The target is an ArsR family DNA-binding transcriptional regulator from the FCB group.

Target sequence: MRKAKINGKTCIGTTQSQPETILLKRRIKQSTDEIKNLSLLFKTVGTETALKILYLLSIERELCVCDMAEILEMNVSAISHQLKRLSLFRLVSSERRGRTIFYSLRKNQFNEYLKDLFAVIDEVYEKANNLSIFTTNK

Starting minibinder: EDFLDRFFPSRNSPAYKEAKEQARRELEELVASGSPDKAEHFKAVLQQFMAMMVAAYLEYRRGRGGGSAAEAAEAAAE

Computed backbone of the complex, before any changes:
Amino acid sequence: MRKAKINGKTCIGTTQSQPETILLKRRIKQSTDEIKNLSLLFKTVGTETALKILYLLSIERELCVCDMAEILEMNVSAISHQLKRLSLFRLVSSERRGRTIFYSLRKNQFNEYLKDLFAVIDEVYEKANNLSIFTTNK
Amino acid sequence: EDFLDRFFPSRNSPAYKEAKEQARRELEELVASGSPDKAEHFKAVLQQFMAMMVAAYLEYRRGRGGGSAAEAAEAAAE
């Protein structure tokens, strides 16, 4: 059992073998780009506003910025900012039709996971409302 | 970019289906507890999503790290 000091506190390591530590370091290094991309993905989608936008686009085929701003009761600049980040990460795409720009979810496996999660949320809430008639409807 | 497709394999894997069902149960428990707090719902969605992501990633890594098992998993996905 190894002891180490971190910020003046003793840290007792559970790993006794240096080859095991080297192996774990190698696994982390080999996965660094993947971990970084996952971290950026979670930071991009992990805000309340981003999730609300993605939720709306999962139930409506497409929406313009003004529609999303009205539904979410947020200003257009906040919605546009989030849409720009989502678009840069390739989670949404845009299409101009006349003078209006419409956004929709891009087709990819991650967005299919999101749709599954949002569907589970909707199903659970629908079931709970049926089971808890008007007592949780607030 | 294909990161969003490569890291998130088809929704056919047993690990994904099990993680989705567990996320449903956990959310049902949260709703049954009577919490109306939107922050708790956001947290639950994020936790479910992370659990599904971890399950999918572990399946992907096992396939890649397992040699012949990895080759079989990739072939079955096609």
């Amino acid at each position: 059992m190894r002891k180490a000091k971190i910020n003046g506190k003793t840290c007792i390591g559970t790993t006794q073998s240096q080859p095991e530590t080297i192996l774990l370091k190698r696994r982390i290094k080999q996965s660094t780009d993947e971990i970084k991309n996952l971290s950026l993905l979670f930071k991009t989608v992990g805000t309340e506003t981003a999730l609300k936008i993605l939720y709306l686009l999962s139930i409506e085929r497409e929406l313009c910025v003004c529609d999303m701003a009205e539904i979410l009761e947020m200003n257009v600049s906040a919605i546009s900012h989030q849409l720009k980040r989502l678009s840069l990460f390739r989670l949404v795409s845009s299409e101009r039709r006349g003078r209006t720009i419409f956004y929709s979810l891009r087709k990819n496996q991650f967005n299919e996971y999101l749709k599954d999660l949002f569907a589970v949320i909707d199903e659970v809430y629908e079931k709970a409302n049926n089971l808890s008639i008007f007592t949780t409807n607030k | 970019e294909d990161f969003l497709d490569r890291f998130f394999p088809s929704r056919n894997s047993p690990a994904y289906k099990e993680a989705k069902e567990q996320a449903r149960r956990e959310l049902e428990e949260l709703v049954a507890s009577g919490s109306p707090d939107k922050a708790e719902h956001f947290k639950a969605v994020l936790q479910q999503f992370m659990a599904m992501m971890v399950a999918a990633y572990l399946e992907y890594r096992r396939g890649r790290g397992g040699g012949s098992a990895a080759e079989a998993a990739e072939a079955a996905a096609e």

All structures here were modelled, so every effect on binding is a prediction rather than a measurement.

## Round 1: Positions 3 and 28

In the binder, p.Phe3Asn replaced a helix 1 ring resting on target Asn37 and Leu38, while p.Glu28Asp shortened a helix 2 side chain touching target Val124. The calculation strongly disfavored the pair. The binder could not be placed reliably, possibly because both changes removed packing surface.

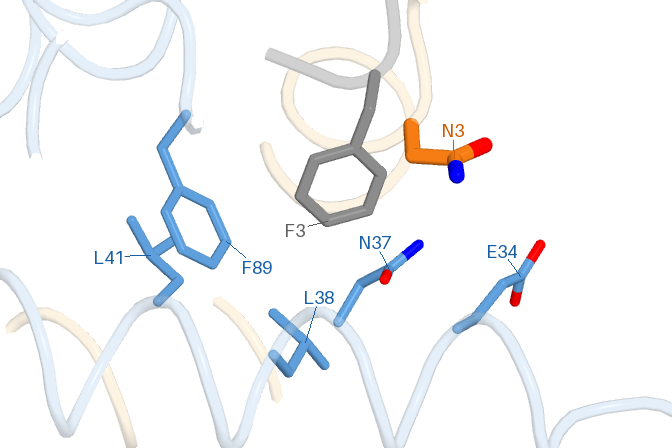
Binder change p.Phe3Asn (old side chain gray, new orange) is shown near target Asn37 and Leu38 (blue). Each close-up shows one of several predicted models, with close polar atoms joined by dashes; the text goes by what most predictions agree on, which may be fewer bonds.

## Round 2: Positions 8 and 16

The starting design remained the baseline. The change p.Phe8Leu altered a loop residue contacting target Leu41, Phe110 and Tyr113; p.Tyr16Phe removed a hydroxyl from a ring that touched target Tyr113 and hydrogen-bonded to Asp116. The modelled interaction got weaker. Leu8 traded target Leu41 for Gln109, and Phe16 kept only its packing. Binder Leu4 also lost its backbone bond to target Phe110, leaving the cause ambiguous.

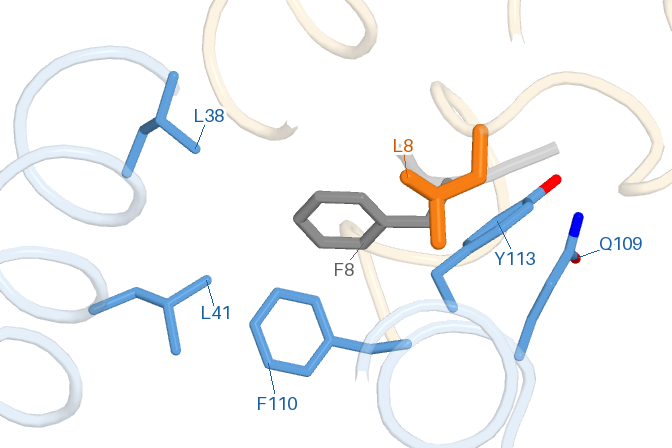
Binder p.Phe8Leu is shown with target Leu41, Phe110 and Tyr113.

## Round 3: Positions 45, 46 and 49

Helix 3 received p.Val45Met, p.Leu46Phe and p.Phe49Leu. The old residues had respectively touched target Ile121, grazed Gly46, and lain against Tyr113 and Leu117. This was a poorer predicted binder. Met45 added target Leu117, Phe46 reached target Val45 and Leu51, and Leu49 lost target Tyr113. These contacts offered no clear explanation.

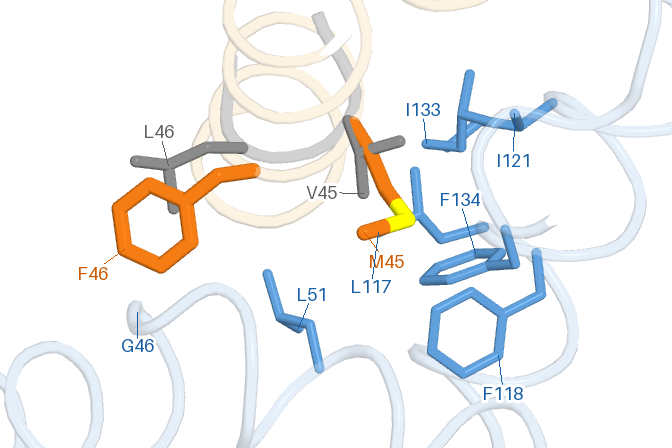
Binder p.Leu46Phe and p.Val45Met are shown near target Leu51, Leu117 and Ile121.

## Round 4: Positions 28 and 31

Here p.Glu28Asp accompanied p.Val31Glu, at helix 2 sites touching target Val124 and Tyr125, respectively. Together they were predicted to destabilize the complex. Asp28 only grazed its partner, while Glu31 added target Ala128 and a hydrogen bond to Asn130. Carboxylates may have suited this largely nonpolar patch poorly when held so close.

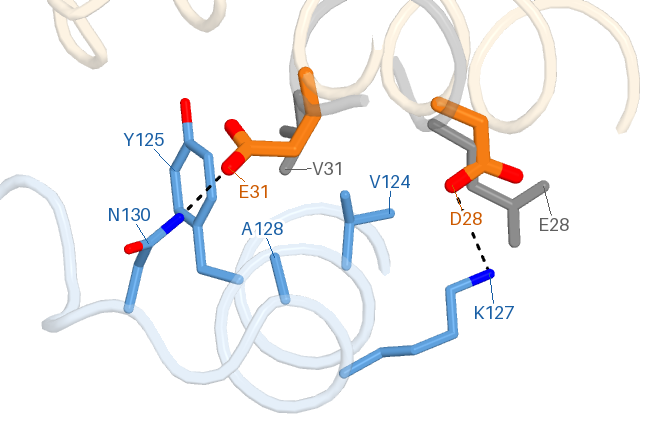
Binder p.Val31Glu and p.Glu28Asp are shown with target Val124, Tyr125 and Asn130.

## Round 5: Positions 3, 49 and 57

Next came p.Phe3Ser, p.Phe49Tyr and p.Tyr57His. Binder Phe3 had covered target Asn37 and Leu38, Phe49 had met Tyr113 and Leu117, and Tyr57 had brushed Glu34. The calculation disfavored the set. Tyr49 kept its partners and His57 reached target Leu38, but Ser3 disengaged and binder Leu4 lost its backbone bond, suggesting a loosened helix 1.

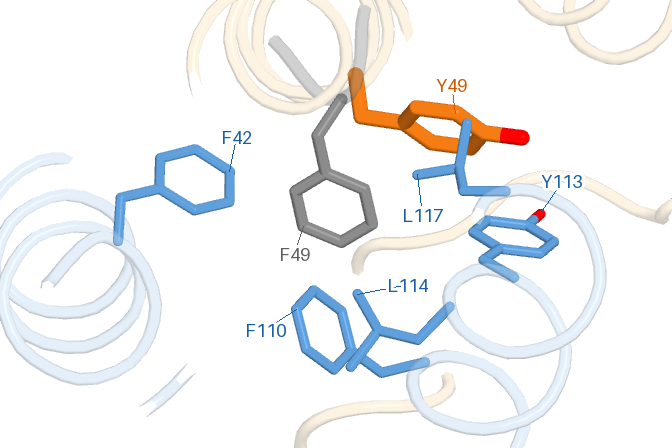
Binder p.Phe49Tyr is shown among target Phe110, Tyr113 and Leu117.

## Round 6: Positions 3, 7 and 16

The changes p.Phe3Ile, p.Phe7Thr and p.Tyr16Trp replaced rings lying against target Asn37 and Leu38, Glu34, and Tyr113 and Asp116, respectively. Predicted binding weakened. Trp16 still hydrogen-bonded to target Asp116, but neither Ile3 nor Thr7 held a contact. The shorter, branched side chains probably lacked the rings' reach.

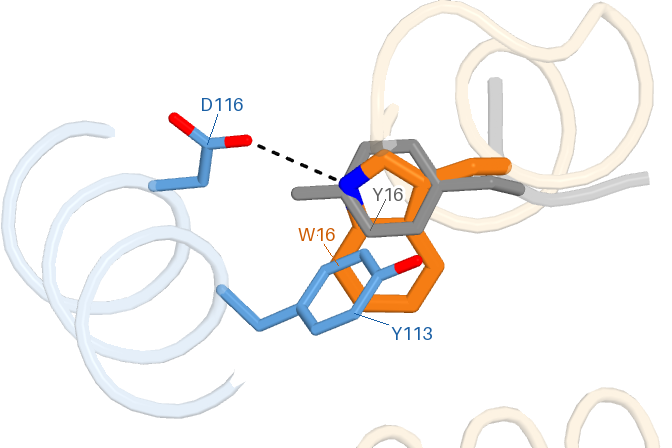
Binder p.Tyr16Trp is shown beside target Tyr113 and Asp116.

## Round 7: Positions 20, 24 and 41

This round combined p.Lys20Glu, p.Arg24Lys and p.His41Arg. Binder Lys20 and Arg24 had touched target Val120, Arg24 had paired with target Glu123, and His41 had hydrogen-bonded to target Tyr125. The result was a far poorer predicted binder, with no dependable placement. Reversing a charge near target Asp116 and Glu123 could have introduced repulsion, though no change was isolated.

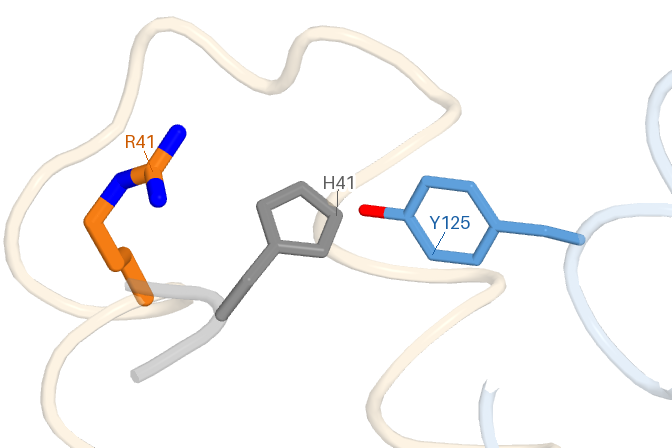
Binder p.His41Arg, overlaid on the earlier pose, is shown near target Tyr125.

## Round 8: Positions 16 and 24

The change p.Tyr16Trp, at the contact with target Tyr113 and Asp116, was paired with p.Arg24Ile, at the contact with Val120 and Glu123. The modelled interaction became much weaker, and its geometry uncertain. Isoleucine cannot form a salt bridge, a plausible cost because Trp16 had allowed a defined complex in round 6.

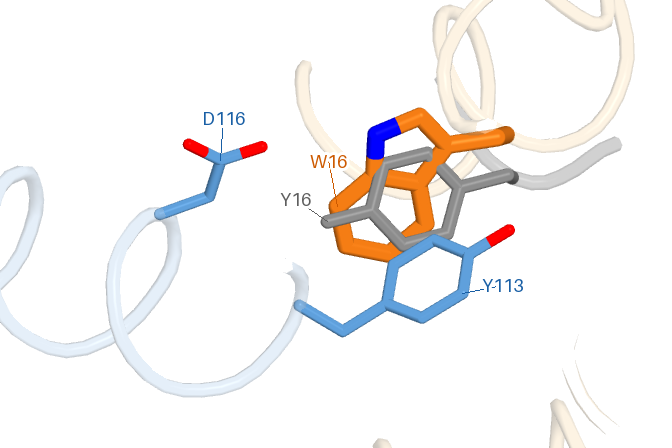
Binder p.Tyr16Trp is shown with target Tyr113 and Asp116.

## Round 9: Positions 1, 16 and 50

The starting design received p.Glu1Gln, p.Tyr16Phe and p.Met50Glu. Binder Glu1 had skimmed target Arg90, Tyr16 had engaged Tyr113 and Asp116, and Met50 had touched target Phe42. The calculation favored this variant, which became the baseline. Phe16 retained its packing, while Gln1 and Glu50 made no lasting contacts. Binder Ser10 gained a backbone bond to target Tyr113, and binder Phe49 reached target Val45, so the benefit may have been indirect.

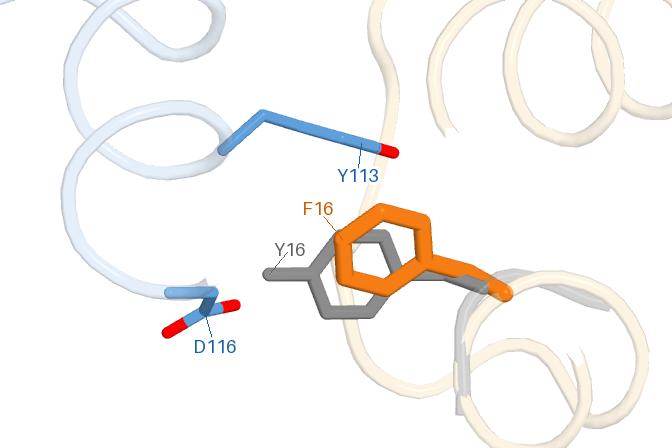
Binder p.Tyr16Phe is shown near target Tyr113 and Asp116, with the old binder overlaid on the new pose.

## Round 10: Positions 8, 52 and 74

The changes were p.Phe8Arg, p.Met52Gln and p.Glu74Gln. Binder Phe8 had contacted target Leu41, Gln109, Phe110 and Tyr113, Met52 had touched Leu117, and Glu74 had no regular partner. The set was predicted to destabilize the complex greatly. The binder shifted, Arg8 kept only target Gln109, and neither glutamine engaged. Polar groups probably fitted the hydrophobic sites badly.

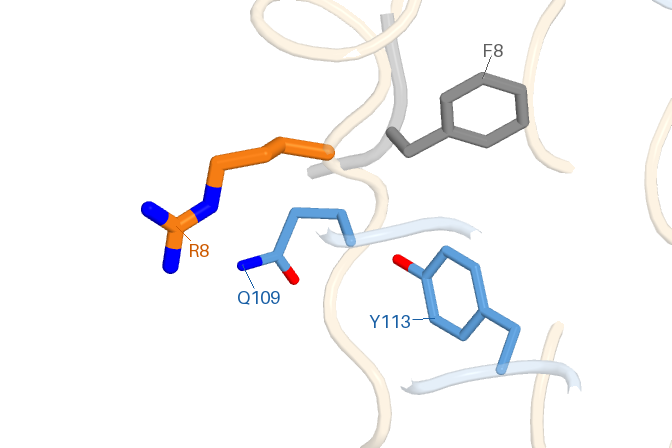
Binder p.Phe8Arg is shown near target Gln109 and Tyr113, with the old binder overlaid on the new pose.

## Round 11: Positions 64 and 78

Here p.Arg64Ala removed a salt bridge to target Glu34, and p.Glu78Val replaced the free terminal residue. Predicted binding was essentially unchanged, and the baseline stayed. Neither new residue engaged the target, suggesting that this bridge contributed little.

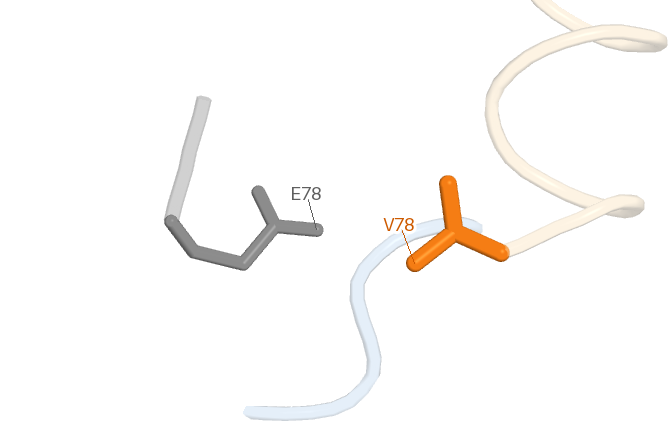
Binder p.Glu78Val is shown with the old binder overlaid on the new pose and no target residue close enough to draw.

## Round 12: Positions 6 and 56

Tyrosines entered through p.Arg6Tyr, at a site without persistent contacts, and p.Ala56Tyr, against target Tyr113. The calculation heavily disfavored them and gave no trustworthy arrangement. A large ring may have overcrowded the space that alanine had occupied.

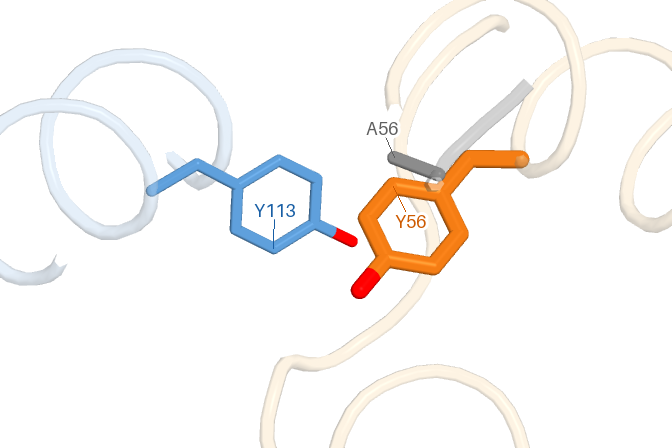
Binder p.Ala56Tyr is shown beside target Tyr113.

## Round 13: Positions 8, 45 and 53

Leucines entered through p.Phe8Leu, p.Val45Leu and p.Met53Leu. Binder Phe8 had touched target Leu41, Gln109, Phe110 and Tyr113; Val45, target Ile121 and Ile133; and Met53, target Phe42, Phe110 and Tyr113. The modelled interaction weakened. In a shifted complex, Leu8 lost target Leu41, Leu45 exchanged Ile133 for Leu117, and Leu53 lost Tyr113. Shape apparently mattered even among hydrophobic residues.

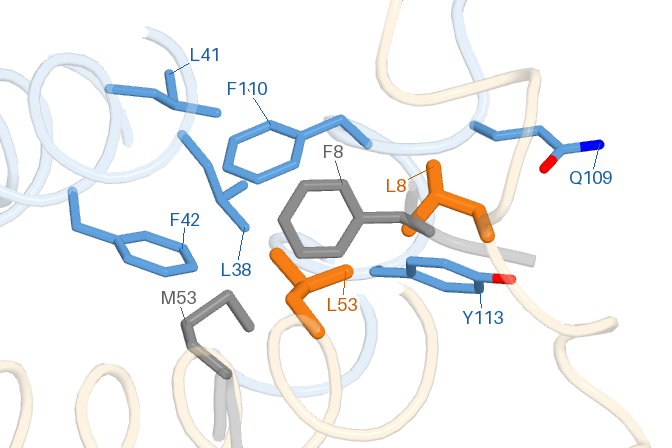
Binder p.Phe8Leu and p.Met53Leu are shown among target Phe42, Phe110 and Tyr113.

## Round 14: Position 49

Alone, p.Phe49Ser replaced a ring surrounded by target Val45, Phe110, Leu114 and Leu117. This was a much poorer predicted binder, without a reliable docking position. Small, polar serine presumably left the hydrophobic pocket unfilled.

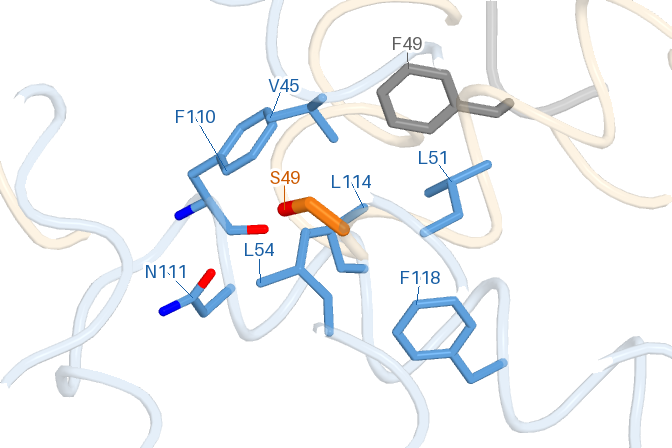
Binder p.Phe49Ser, overlaid on the earlier pose, is shown near target Val45, Phe110 and Leu114.

## Round 15: Position 8

Now p.Phe8Leu was tested singly, at the contact with target Leu41, Gln109, Phe110 and Tyr113. It was predicted to stabilize the complex and was carried forward. Leu8 kept only target Gln109 and Tyr113, but the binder shifted, bringing its Lys38 against target Tyr125 and into a hydrogen bond with the Ser132 backbone. The smaller side chain may have permitted better overall seating. This pointed to positions 45 or 53 in round 13, although round 2 remained unexplained.

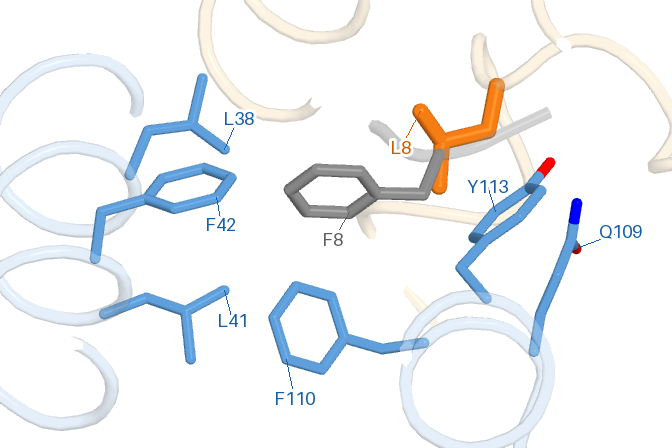
Binder p.Phe8Leu is shown with target Gln109, Phe110 and Tyr113.

## Round 16: Positions 16, 49 and 50

The reversions p.Phe16Tyr and p.Glu50Met accompanied p.Phe49Trp. Binder Phe16 had touched target Tyr113 and Asp116, Phe49 had met Leu117, and Glu50 now lay against target Phe42. The modelled interaction got far weaker. Tyr16 regained its hydrogen bond, Met50 kept the same partner and Trp49 added target Tyr113, but binder Lys38 lost its bond to target Ser132. Tryptophan's bulk may have disturbed the fit, though the reversions could also have contributed.

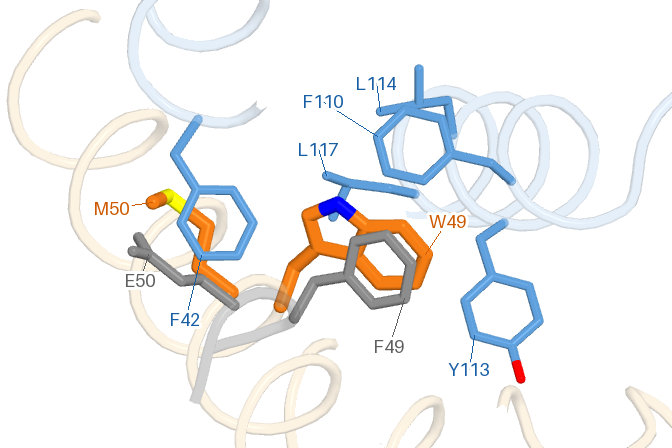
Binder p.Phe49Trp and p.Glu50Met are shown among target Phe42, Tyr113 and Leu117.

## Round 17: Positions 46 and 49

The change p.Leu46Phe enlarged a residue touching target Phe42 and Val45, while p.Phe49Leu trimmed one touching target Leu117. The pair gave a better predicted binder and became the baseline. Phe46 additionally reached target Gly46, Leu51, Phe110 and Leu114, and Leu49 added Phe110 and Tyr113. Moving the ring one helical turn probably filled the hydrophobic surface better. Round 3 had included both changes, so its p.Val45Met or its different baseline may have masked the benefit.

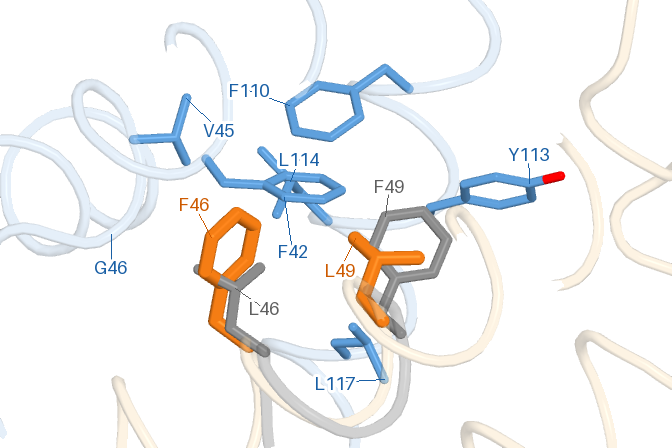
Binder p.Leu46Phe and p.Phe49Leu are shown among target Phe42, Phe110, Leu114 and Leu117.

## Round 18: Positions 36 and 52

The change p.Pro36Asn altered a loop residue without stable contacts, and p.Met52Phe replaced one touching target Tyr113. The calculation was indifferent, so neither was kept. Asn36 stayed free and Phe52 kept the same partner, suggesting that either hydrophobic side chain could serve there.

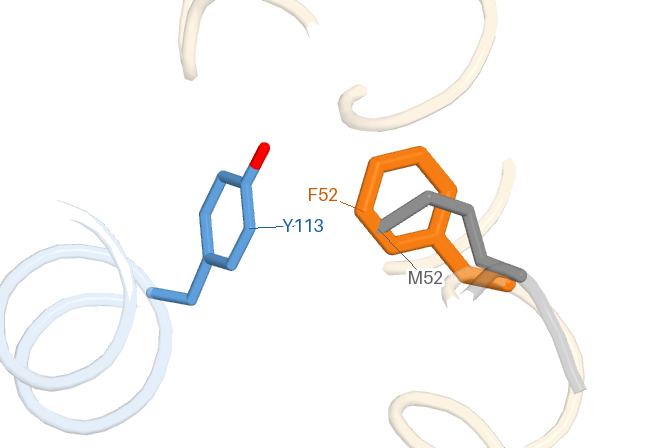
Binder p.Met52Phe is shown beside target Tyr113.

## What the predictions favor

The best design came from round 17 and carried p.Glu1Gln, p.Phe8Leu, p.Tyr16Phe, p.Leu46Phe, p.Phe49Leu and p.Met50Glu. It was a far better predicted binder than the start, with a confidently modelled interface.

Final sequence: QDFLDRFLPSRNSPAFKEAKEQARRELEELVASGSPDKAEHFKAVFQQLEAMMVAAYLEYRRGRGGGSAAEAAEAAAE

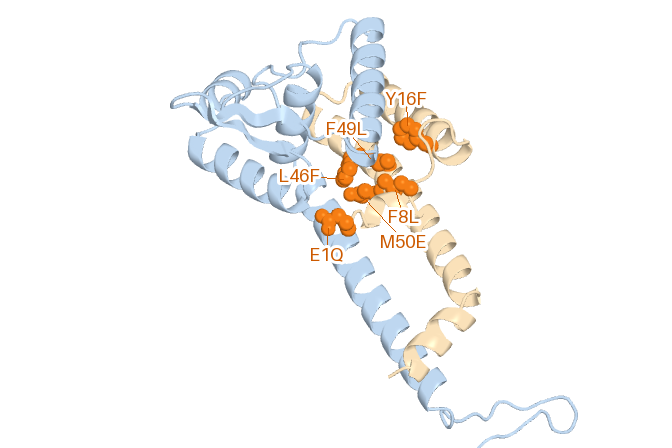
The final complex is shown with the target pale blue, the binder pale orange and side chains differing from the start as orange spheres.

The predictions favor well-fitted hydrophobic side chains along helix 3. Binder Phe46 and Leu49 together covered target Phe42, Leu51, Phe110, Tyr113, Leu114 and Leu117, flanked by binder Phe42, Val45 and Met53. Around target Tyr113, they favor leucine at binder position 8, phenylalanine at 16 and a hydrophobic residue at 52. At the edges, they support keeping binder Phe3 against target Leu38 and binder Arg24 paired with target Glu123.

The clearest thing to avoid is a small, polar residue at binder position 49. Evidence from combined changes also argues against arginine at 8, a negative charge at 20 or 31, a shorter side chain at 28, and extra bulk at 45, 49 or 56.